# Side-chain replacements in a nanobody against a PepSY domain protein

The target was a PepSY domain-containing protein from Bacteroidota, possibly a single domain of the full protein. Its binding site comprised one face of a helix, a neighboring strand and nearby loops.

Target sequence: MISVNEAANIAAEYMKGFFPNTDFIQLEEVEITDDKLYWFITLSYNEESAIRNVFQLNTPTVLRKYKQFKIDSESGEVLAMKIRDIK

Starting nanobody: EVQLVESGGGLVQPGRSLTLSCAASGFTVSDYLTTWYRQAPGKQRELVAFITGSIIKYADSVKGRFTISRDNAKNSIYLQMNSLRPEDTALYYCAATVLDVSSGNEIHYYWGQGTQVTVSS

The two are predicted to dock like this:
């Protein structure tokens, strides 16, 4: 079974492949299923918004985004990457 | 300070072999995920292989021909490239993905400058 450190780094590598300009990536949540077959890893990161109000035209809006990764605990294969809504 | 320095690139004929090296300083390669990427002119960067403490993965296009390995005594990662083809021509990068528990679990990426591999008859 891969370690939580390995699972987090695999998730981050996978995310970088699709979103190479992500910034300030943090590990937020870790869960392993009761049968220990899957890791669920939640990462957060900064995404620059293209939408600006008229009073902040020279200051981009930065939004915090979250993604959850389902990872096979034995092979390290990323099985899913999903948007995670945090209020 | 974390640094990654690639070496071993060059011009070779199809069917020949090369070994790329990635020397790391400022961290222990056995503790983190280390990746070889490549980028050909006009194409997007592609993952070639990575190695963790427990897992080795390869892109399908290189599986069976390339081997990633780690030498902990030299704090280095290697890419053995056999049966080279013209489509393997690219700038090859070493990179590291590092979870830093001391900084609030921030994940950091470090990149080398790359070494050119050219496969041409």
């Amino acid at each position: 079974m891969i370690s939580v450190n390995e699972a987090a780094n695999i998730a981050a590598e996978y995310m970088k492949g699709f979103f190479p300009n992500t910034d300030f990536i943090q590990l937020e949540e870790v869960e392993i299923t009761d049968d220990k077959l899957y890791w669920f890893i939640t990462l957060s990161y900064n995404e620059e918004s293209a939408i600006r109000n008229v009073f902040q035209l020279n200051t981009p809006t930065v939004l915090r985004k979250y993604k959850q990764f389902k990872i096979d605990s034995e092979s390290g294969e990323v099985l899913a990457m999903k948007i995670r809504d945090i209020k | 300070e974390v640094q990654l320095v690639e070496s071993g690139g060059g011009l070779v004929q199809p069917g020949r072999s090369l070994t790329l090296s990635c020397a790391a300083s400022g961290f222990t390669v056995s503790d983190y995920l280390t990746t070889w990427y490549r980028q050909a002119p006009g194409k997007q960067r592609e993952l070639v292989a990575f190695i963790t403490g427990s897992i080795i993965k390869y892109a399908d296009s290189v599986k069976g021909r390339f081997t990633i390995s780690r030498d902990n005594a030299k704090n280095s990662i290697y890419l053995q490239m056999n049966s080279l083809r013209p489509e393997d021509t690219a700038l090859y990068y070493c990179a590291a993905t590092v979870l830093d528990v001391s900084s609030g679990n921030e994940i950091h990426y470090y990149w080398g400058q790359g070494t050119q591999v050219t496969v041409s008859s």

All structures and binding outcomes here were predicted rather than measured. Residues are numbered sequentially along each chain, not by an antibody scheme. Each candidate was made from, and compared with, the best design up to that point, called the working design.

## L33D

Leu33 in the binder's CDR1 rested against Asn9, Ile10 and Glu13 of the target helix. Variant L33D behaved in prediction as a severely compromised binder and was dropped. No reliable pose emerged, but aspartate probably removed hydrophobic contact while bringing negative charge near target Glu13.

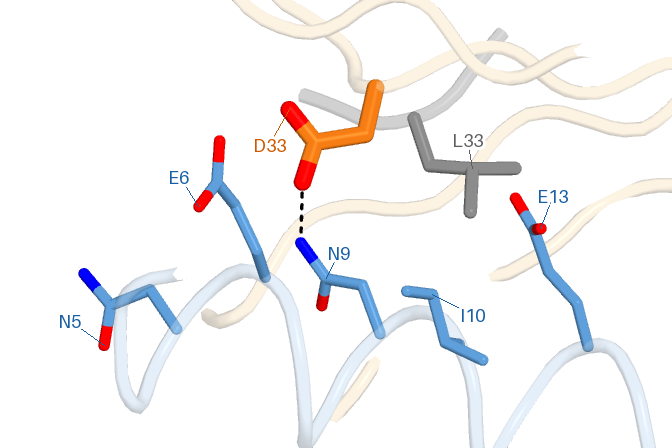
L33D is shown near target Asn9, Ile10 and Glu13, with the old side chain gray, the new one orange and target residues blue. Only one of the repeated predictions is pictured each time, with dashes for its possible hydrogen bonds; the text follows the consensus of the predictions, so the two can differ.

## L33T/E106G

This candidate changed the same leucine along with CDR3 Glu106, which touched target Phe24. Set against the working design, its predicted binding was inferior, and its placement was uncertain. Threonine may have covered the helix poorly, or glycine may have loosened CDR3.

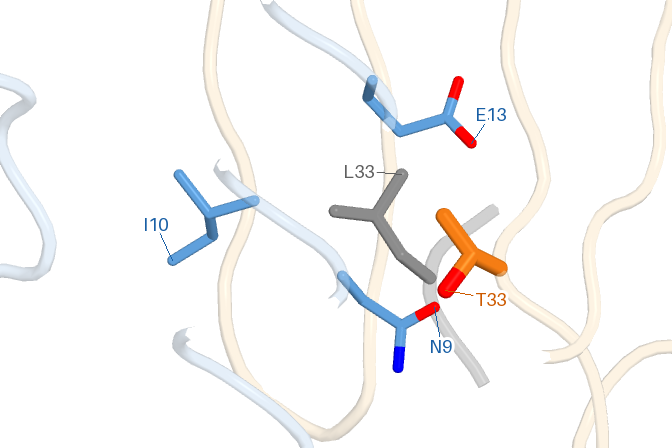
L33T is shown beside target Asn9, Ile10 and Glu13.

## T52S/N105Q

CDR2 Thr52 touched and hydrogen-bonded to target Glu6, while CDR3 Asn105 paired backbone to backbone with target Leu27. The computed effect of T52S/N105Q on binding was strongly negative. Both replacements were conservative, removing a methyl group and adding a methylene, and there was no dependable structure to explain the loss.

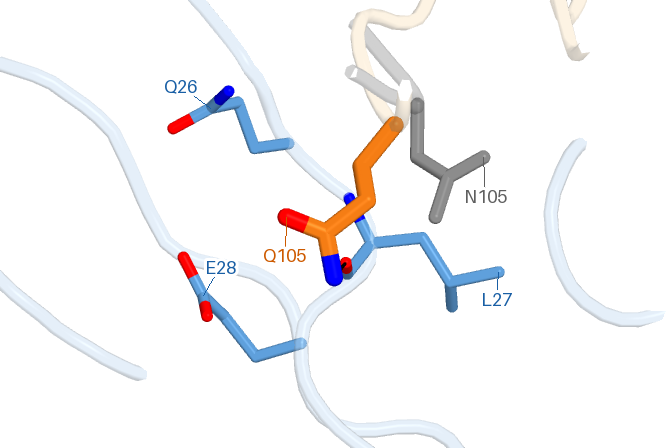
N105Q is shown with target Gln26, Leu27 and Glu28.

## D31L/T35V

In CDR1, Asp31 only grazed target Asn5, and Thr35 only grazed target Glu13. With D31L/T35V, the modelled association seemed to deteriorate sharply, leaving no trustworthy pose. Both polar side chains had become hydrophobic, but their faint original contacts did not account for so large an effect.

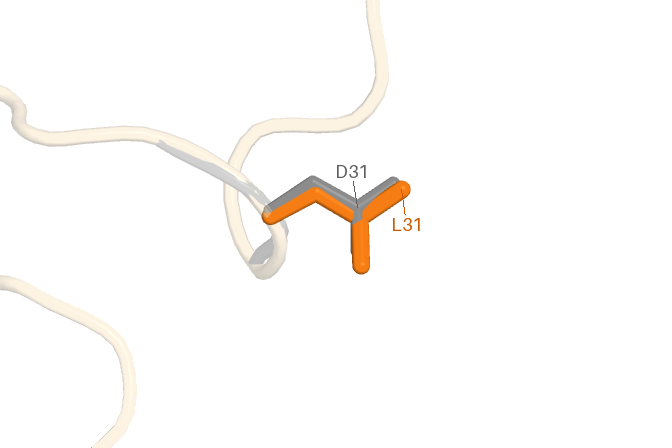
D31L is shown with the variant laid onto the earlier design's pose.

## K57R/E106T

CDR2 Lys57 brushed the target loop from Ser75 to Glu77, and binder Glu106 lay against target Phe24. When K57R/E106T was introduced, the predicted verdict was improvement, and this became the working design. Arg57 hydrogen-bonded to the backbone of target Ser75, while Thr106 kept the phenylalanine contact. Arginine's branched, donor-rich tip plausibly suited the loop's carbonyls, although neither replacement was tested alone.

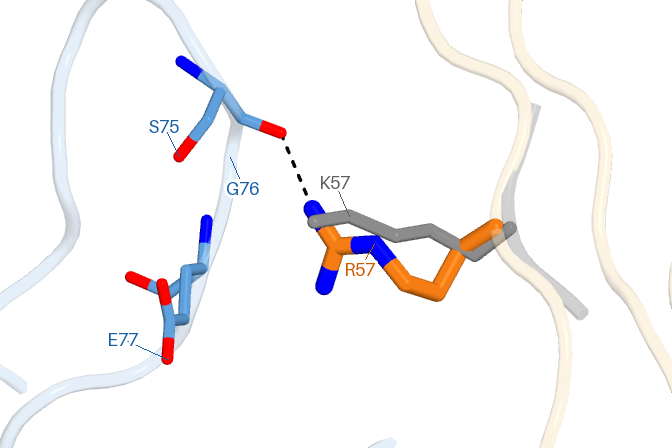
K57R is shown beside target Ser75, Gly76 and Glu77.

## F50E

CDR2 Phe50 covered target Ile10. For F50E, the computed pairing with the target was unfavorable. Glu50 sat near the like charge of target Glu13, and binder Arg57 lost its bond to the loop. Repulsion and lost hydrophobic contact probably both contributed.

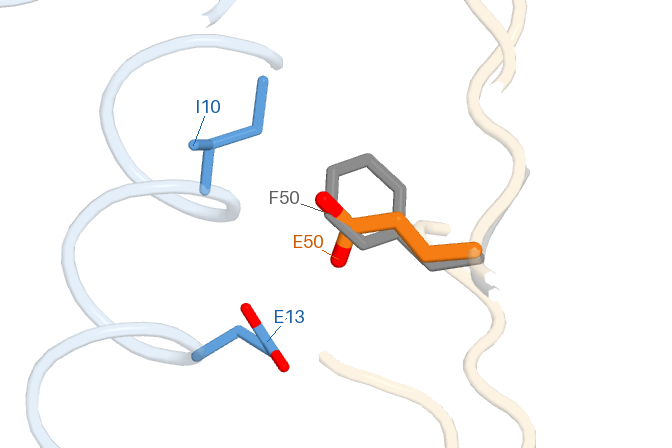
F50E is shown with target Ile10 and Glu13.

## T97Q/T106D

In CDR3, Thr97 touched target Asn9 and Thr106 touched target Phe24. Variant T97Q/T106D was modelled as a compromised binder. Gln97 hydrogen-bonded to the backbone of target Asn9, and Asp106 to target Gln26. However, binder Leu99 and Tyr109 lost their hydrogen bonds to the helix, which may have outweighed those gains.

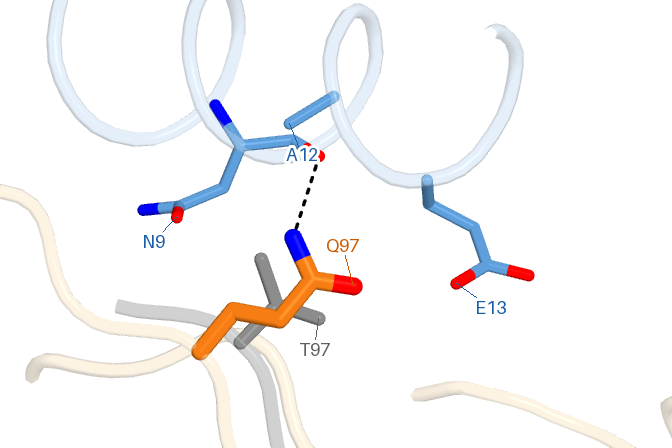
T97Q is shown with target Asn9, Ala12 and Glu13.

## T97F

Binder Thr97, still resting on target Asn9, was next replaced alone. Compared with the working design, T97F had superior predicted binding and was carried forward. Phe97 lay across target Asn9, Ala12, Glu13 and Lys16, and its backbone hydrogen-bonded to that asparagine. The broad ring likely covered enough helix to offset the contacts that binder Ile55 and Tyr109 lost with target Ile2 and Ala12, respectively.

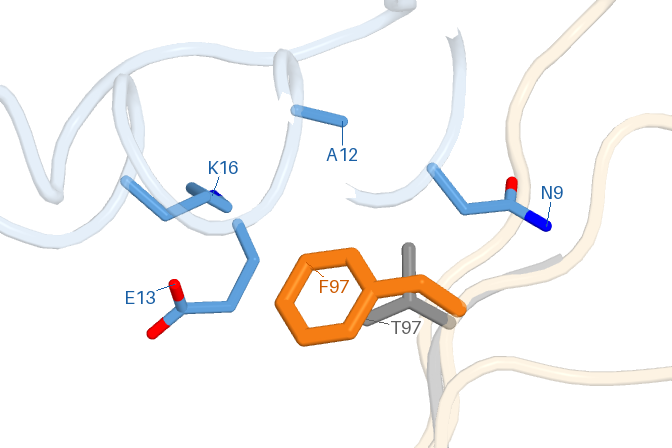
T97F is shown with target Asn9, Ala12, Glu13 and Lys16.

## R57Y/F97H

Binder Arg57 bonded to target Ser75 and touched Glu77 in the same loop, while binder Phe97 spanned the helix. The predicted effect of R57Y/F97H was strongly negative. Tyr57 found no lasting contact, and the smaller, more polar His97 no longer reached target Ala12 or Lys16. Either loss could have been responsible.

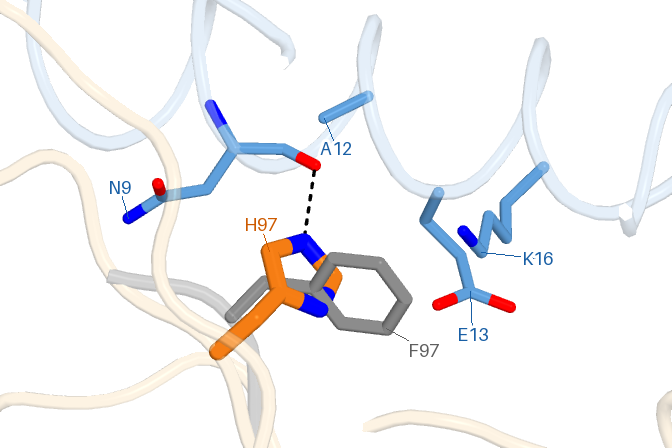
F97H is shown with target Asn9, Ala12, Glu13 and Lys16.

## S54D/I107P

CDR2 Ser54 hydrogen-bonded to target Glu6 through backbone and side chain. CDR3 Ile107 nestled among target Ala8, Ala12 and Ile25, pairing with the backbone of the last. With S54D/I107P, the computed association seemed to weaken greatly, and no pose was convincing. Aspartate may have repelled the glutamate, while proline, lacking an amide hydrogen, may have disrupted strand pairing.

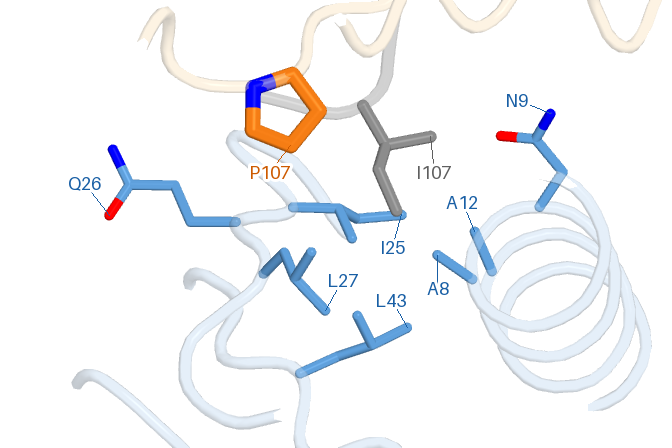
I107P is shown among target Ala8, Ala12, Ile25 and Leu27.

## F97Y

Binder Phe97 stretched from target Asn9 to Lys16. When F97Y added a hydroxyl to it, the predicted verdict was essentially no change, so phenylalanine stayed. Tyr97 made the same contacts, suggesting that the shared ring mattered and the hydroxyl was simply tolerated.

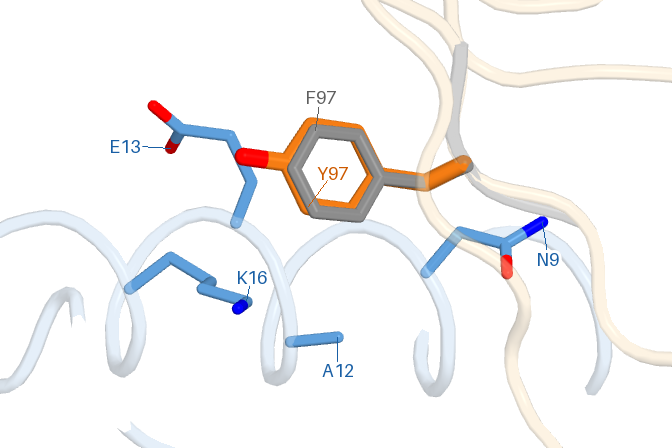
F97Y is shown with target Asn9, Ala12, Glu13 and Lys16.

## F97L

This candidate exchanged the same helix-covering ring for leucine. Its modelled pairing with the target was highly unfavorable. Leu97 still touched target Asn9, Ala12 and Glu13 but missed Lys16, and binder Leu33 and Leu99 each lost a helix interaction. Hydrophobicity alone apparently could not substitute for the ring's reach and flat shape.

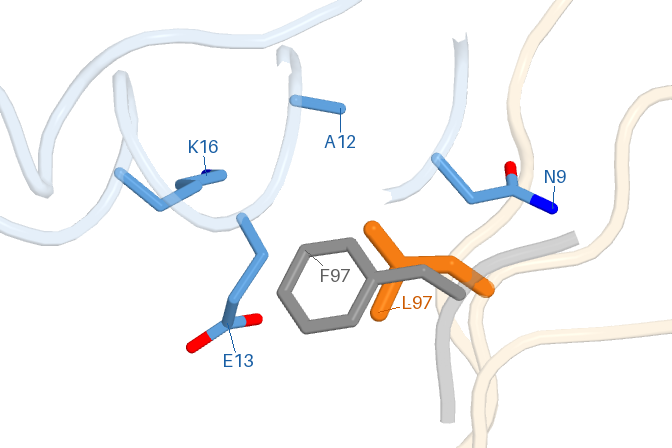
F97L is shown with target Asn9, Ala12, Glu13 and Lys16.

## D31E/T106E

Binder Asp31 had no consistent target contact, and binder Thr106 leaned on target Phe24. Variant D31E/T106E behaved in prediction as an improved binder and became the working design. The Glu31 backbone hydrogen-bonded to target Asn5, while the restored Glu106 merely skimmed the surface. Framework Arg45 also bonded to the backbone of target Lys16, and binder Ile55 regained target Ile2. A subtle resettling may explain the gain, which could not be assigned to either replacement.

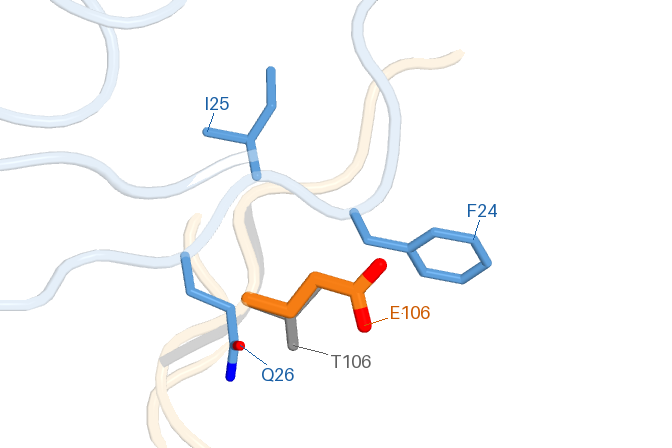
T106E is shown beside target Phe24, Ile25 and Gln26.

## I55Q/Y109E

CDR2 Ile55 touched target Ile2 and Ser75, and CDR3 Tyr109 lay against target Lys16. Measured against the working design only by prediction, I55Q/Y109E was far inferior. Yet Gln55 added a hydrogen bond to the backbone of target Glu74, and Glu109 formed a salt bridge with the lysine. The contacts did not explain this result, though removing water from the new polar groups may have been costly.

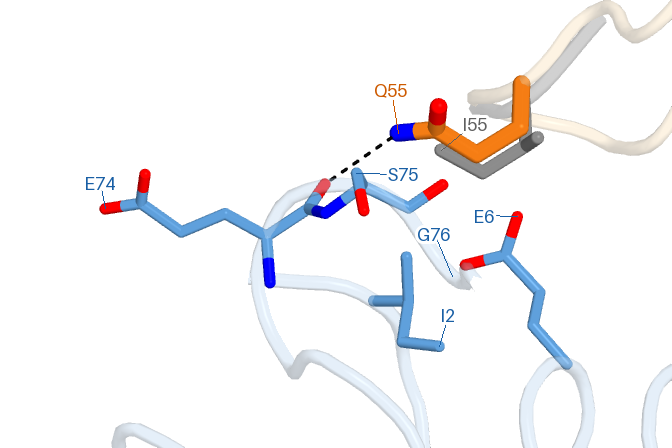
I55Q is shown with target Ile2, Glu74 and Ser75.

## R57K/F97I

Binder Arg57 now bonded to the backbones of target Ser75 and Gly76, while binder Phe97 still covered the helix. The computed effect of R57K/F97I was strongly negative. Lys57 kept the charge but let go of the loop, and Ile97 lost both the contact with target Lys16 and the hydrogen bond to target Asn9. Either or both may have mattered.

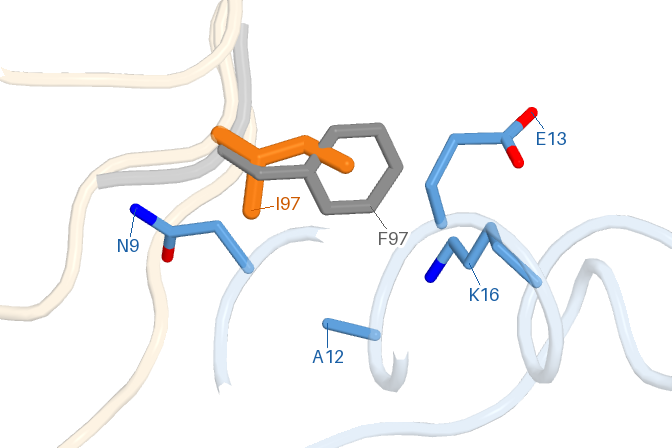
F97I is shown with target Asn9, Ala12, Glu13 and Lys16.

## S54Y

Binder Ser54 held target Glu6 through its hydroxyl and backbone. With S54Y, the predicted association seemed to deteriorate markedly. Tyr54 made only glancing contact with the glutamate, probably because its bulk did not fit the close hydrogen-bonding geometry that serine allowed.

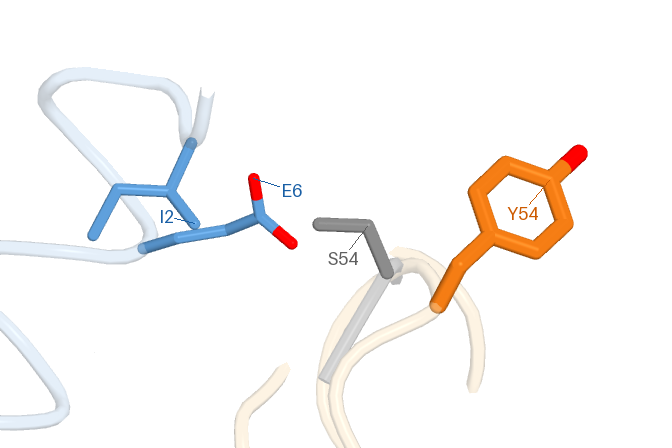
S54Y is shown with target Ile2 and Glu6.

## The final design: D31E/K57R/T97F

The best design overall carried D31E/K57R/T97F, with position 106 back at glutamate. Its predicted binding was far better than that of the starting nanobody, and its interface was modelled with confidence.

Final sequence: EVQLVESGGGLVQPGRSLTLSCAASGFTVSEYLTTWYRQAPGKQRELVAFITGSIIRYADSVKGRFTISRDNAKNSIYLQMNSLRPEDTALYYCAAFVLDVSSGNEIHYYWGQGTQVTVSS

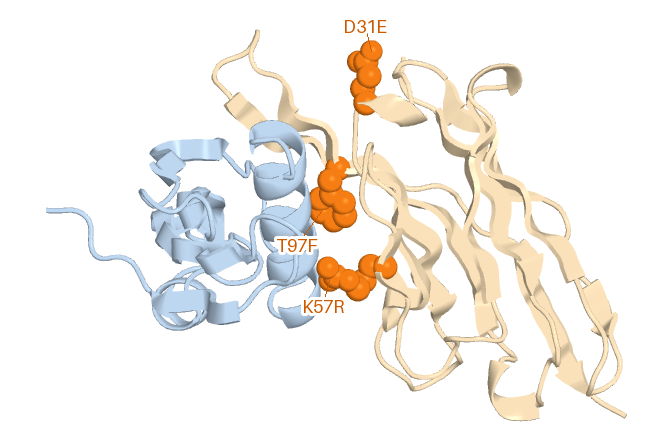
The final complex is shown with the target pale blue, the binder pale orange and the D31E/K57R/T97F side chains as orange spheres.

## What this target wants from a binder

Along the target helix, the predictions favored phenylalanine or tyrosine at binder position 97, reaching from target Asn9 to Lys16, and hydrophobic binder Leu33 and Phe50 over target Ile10. They also favored small hydroxyl side chains, binder Thr52 and Ser54, around target Glu6.

On the less direct evidence of paired replacements, they favored binder Arg57 against the target loop backbone, Ile55 and Tyr109 for packing, and Ile107 within a CDR3 backbone that paired with target Ile25 and Leu27.

The predictions argued against acids at binder positions 33 and 50, bulk at 54 and smaller side chains at 97, and suggested caution with proline at 107. Extra hydrogen bonds or a salt bridge did not by themselves ensure better predicted binding.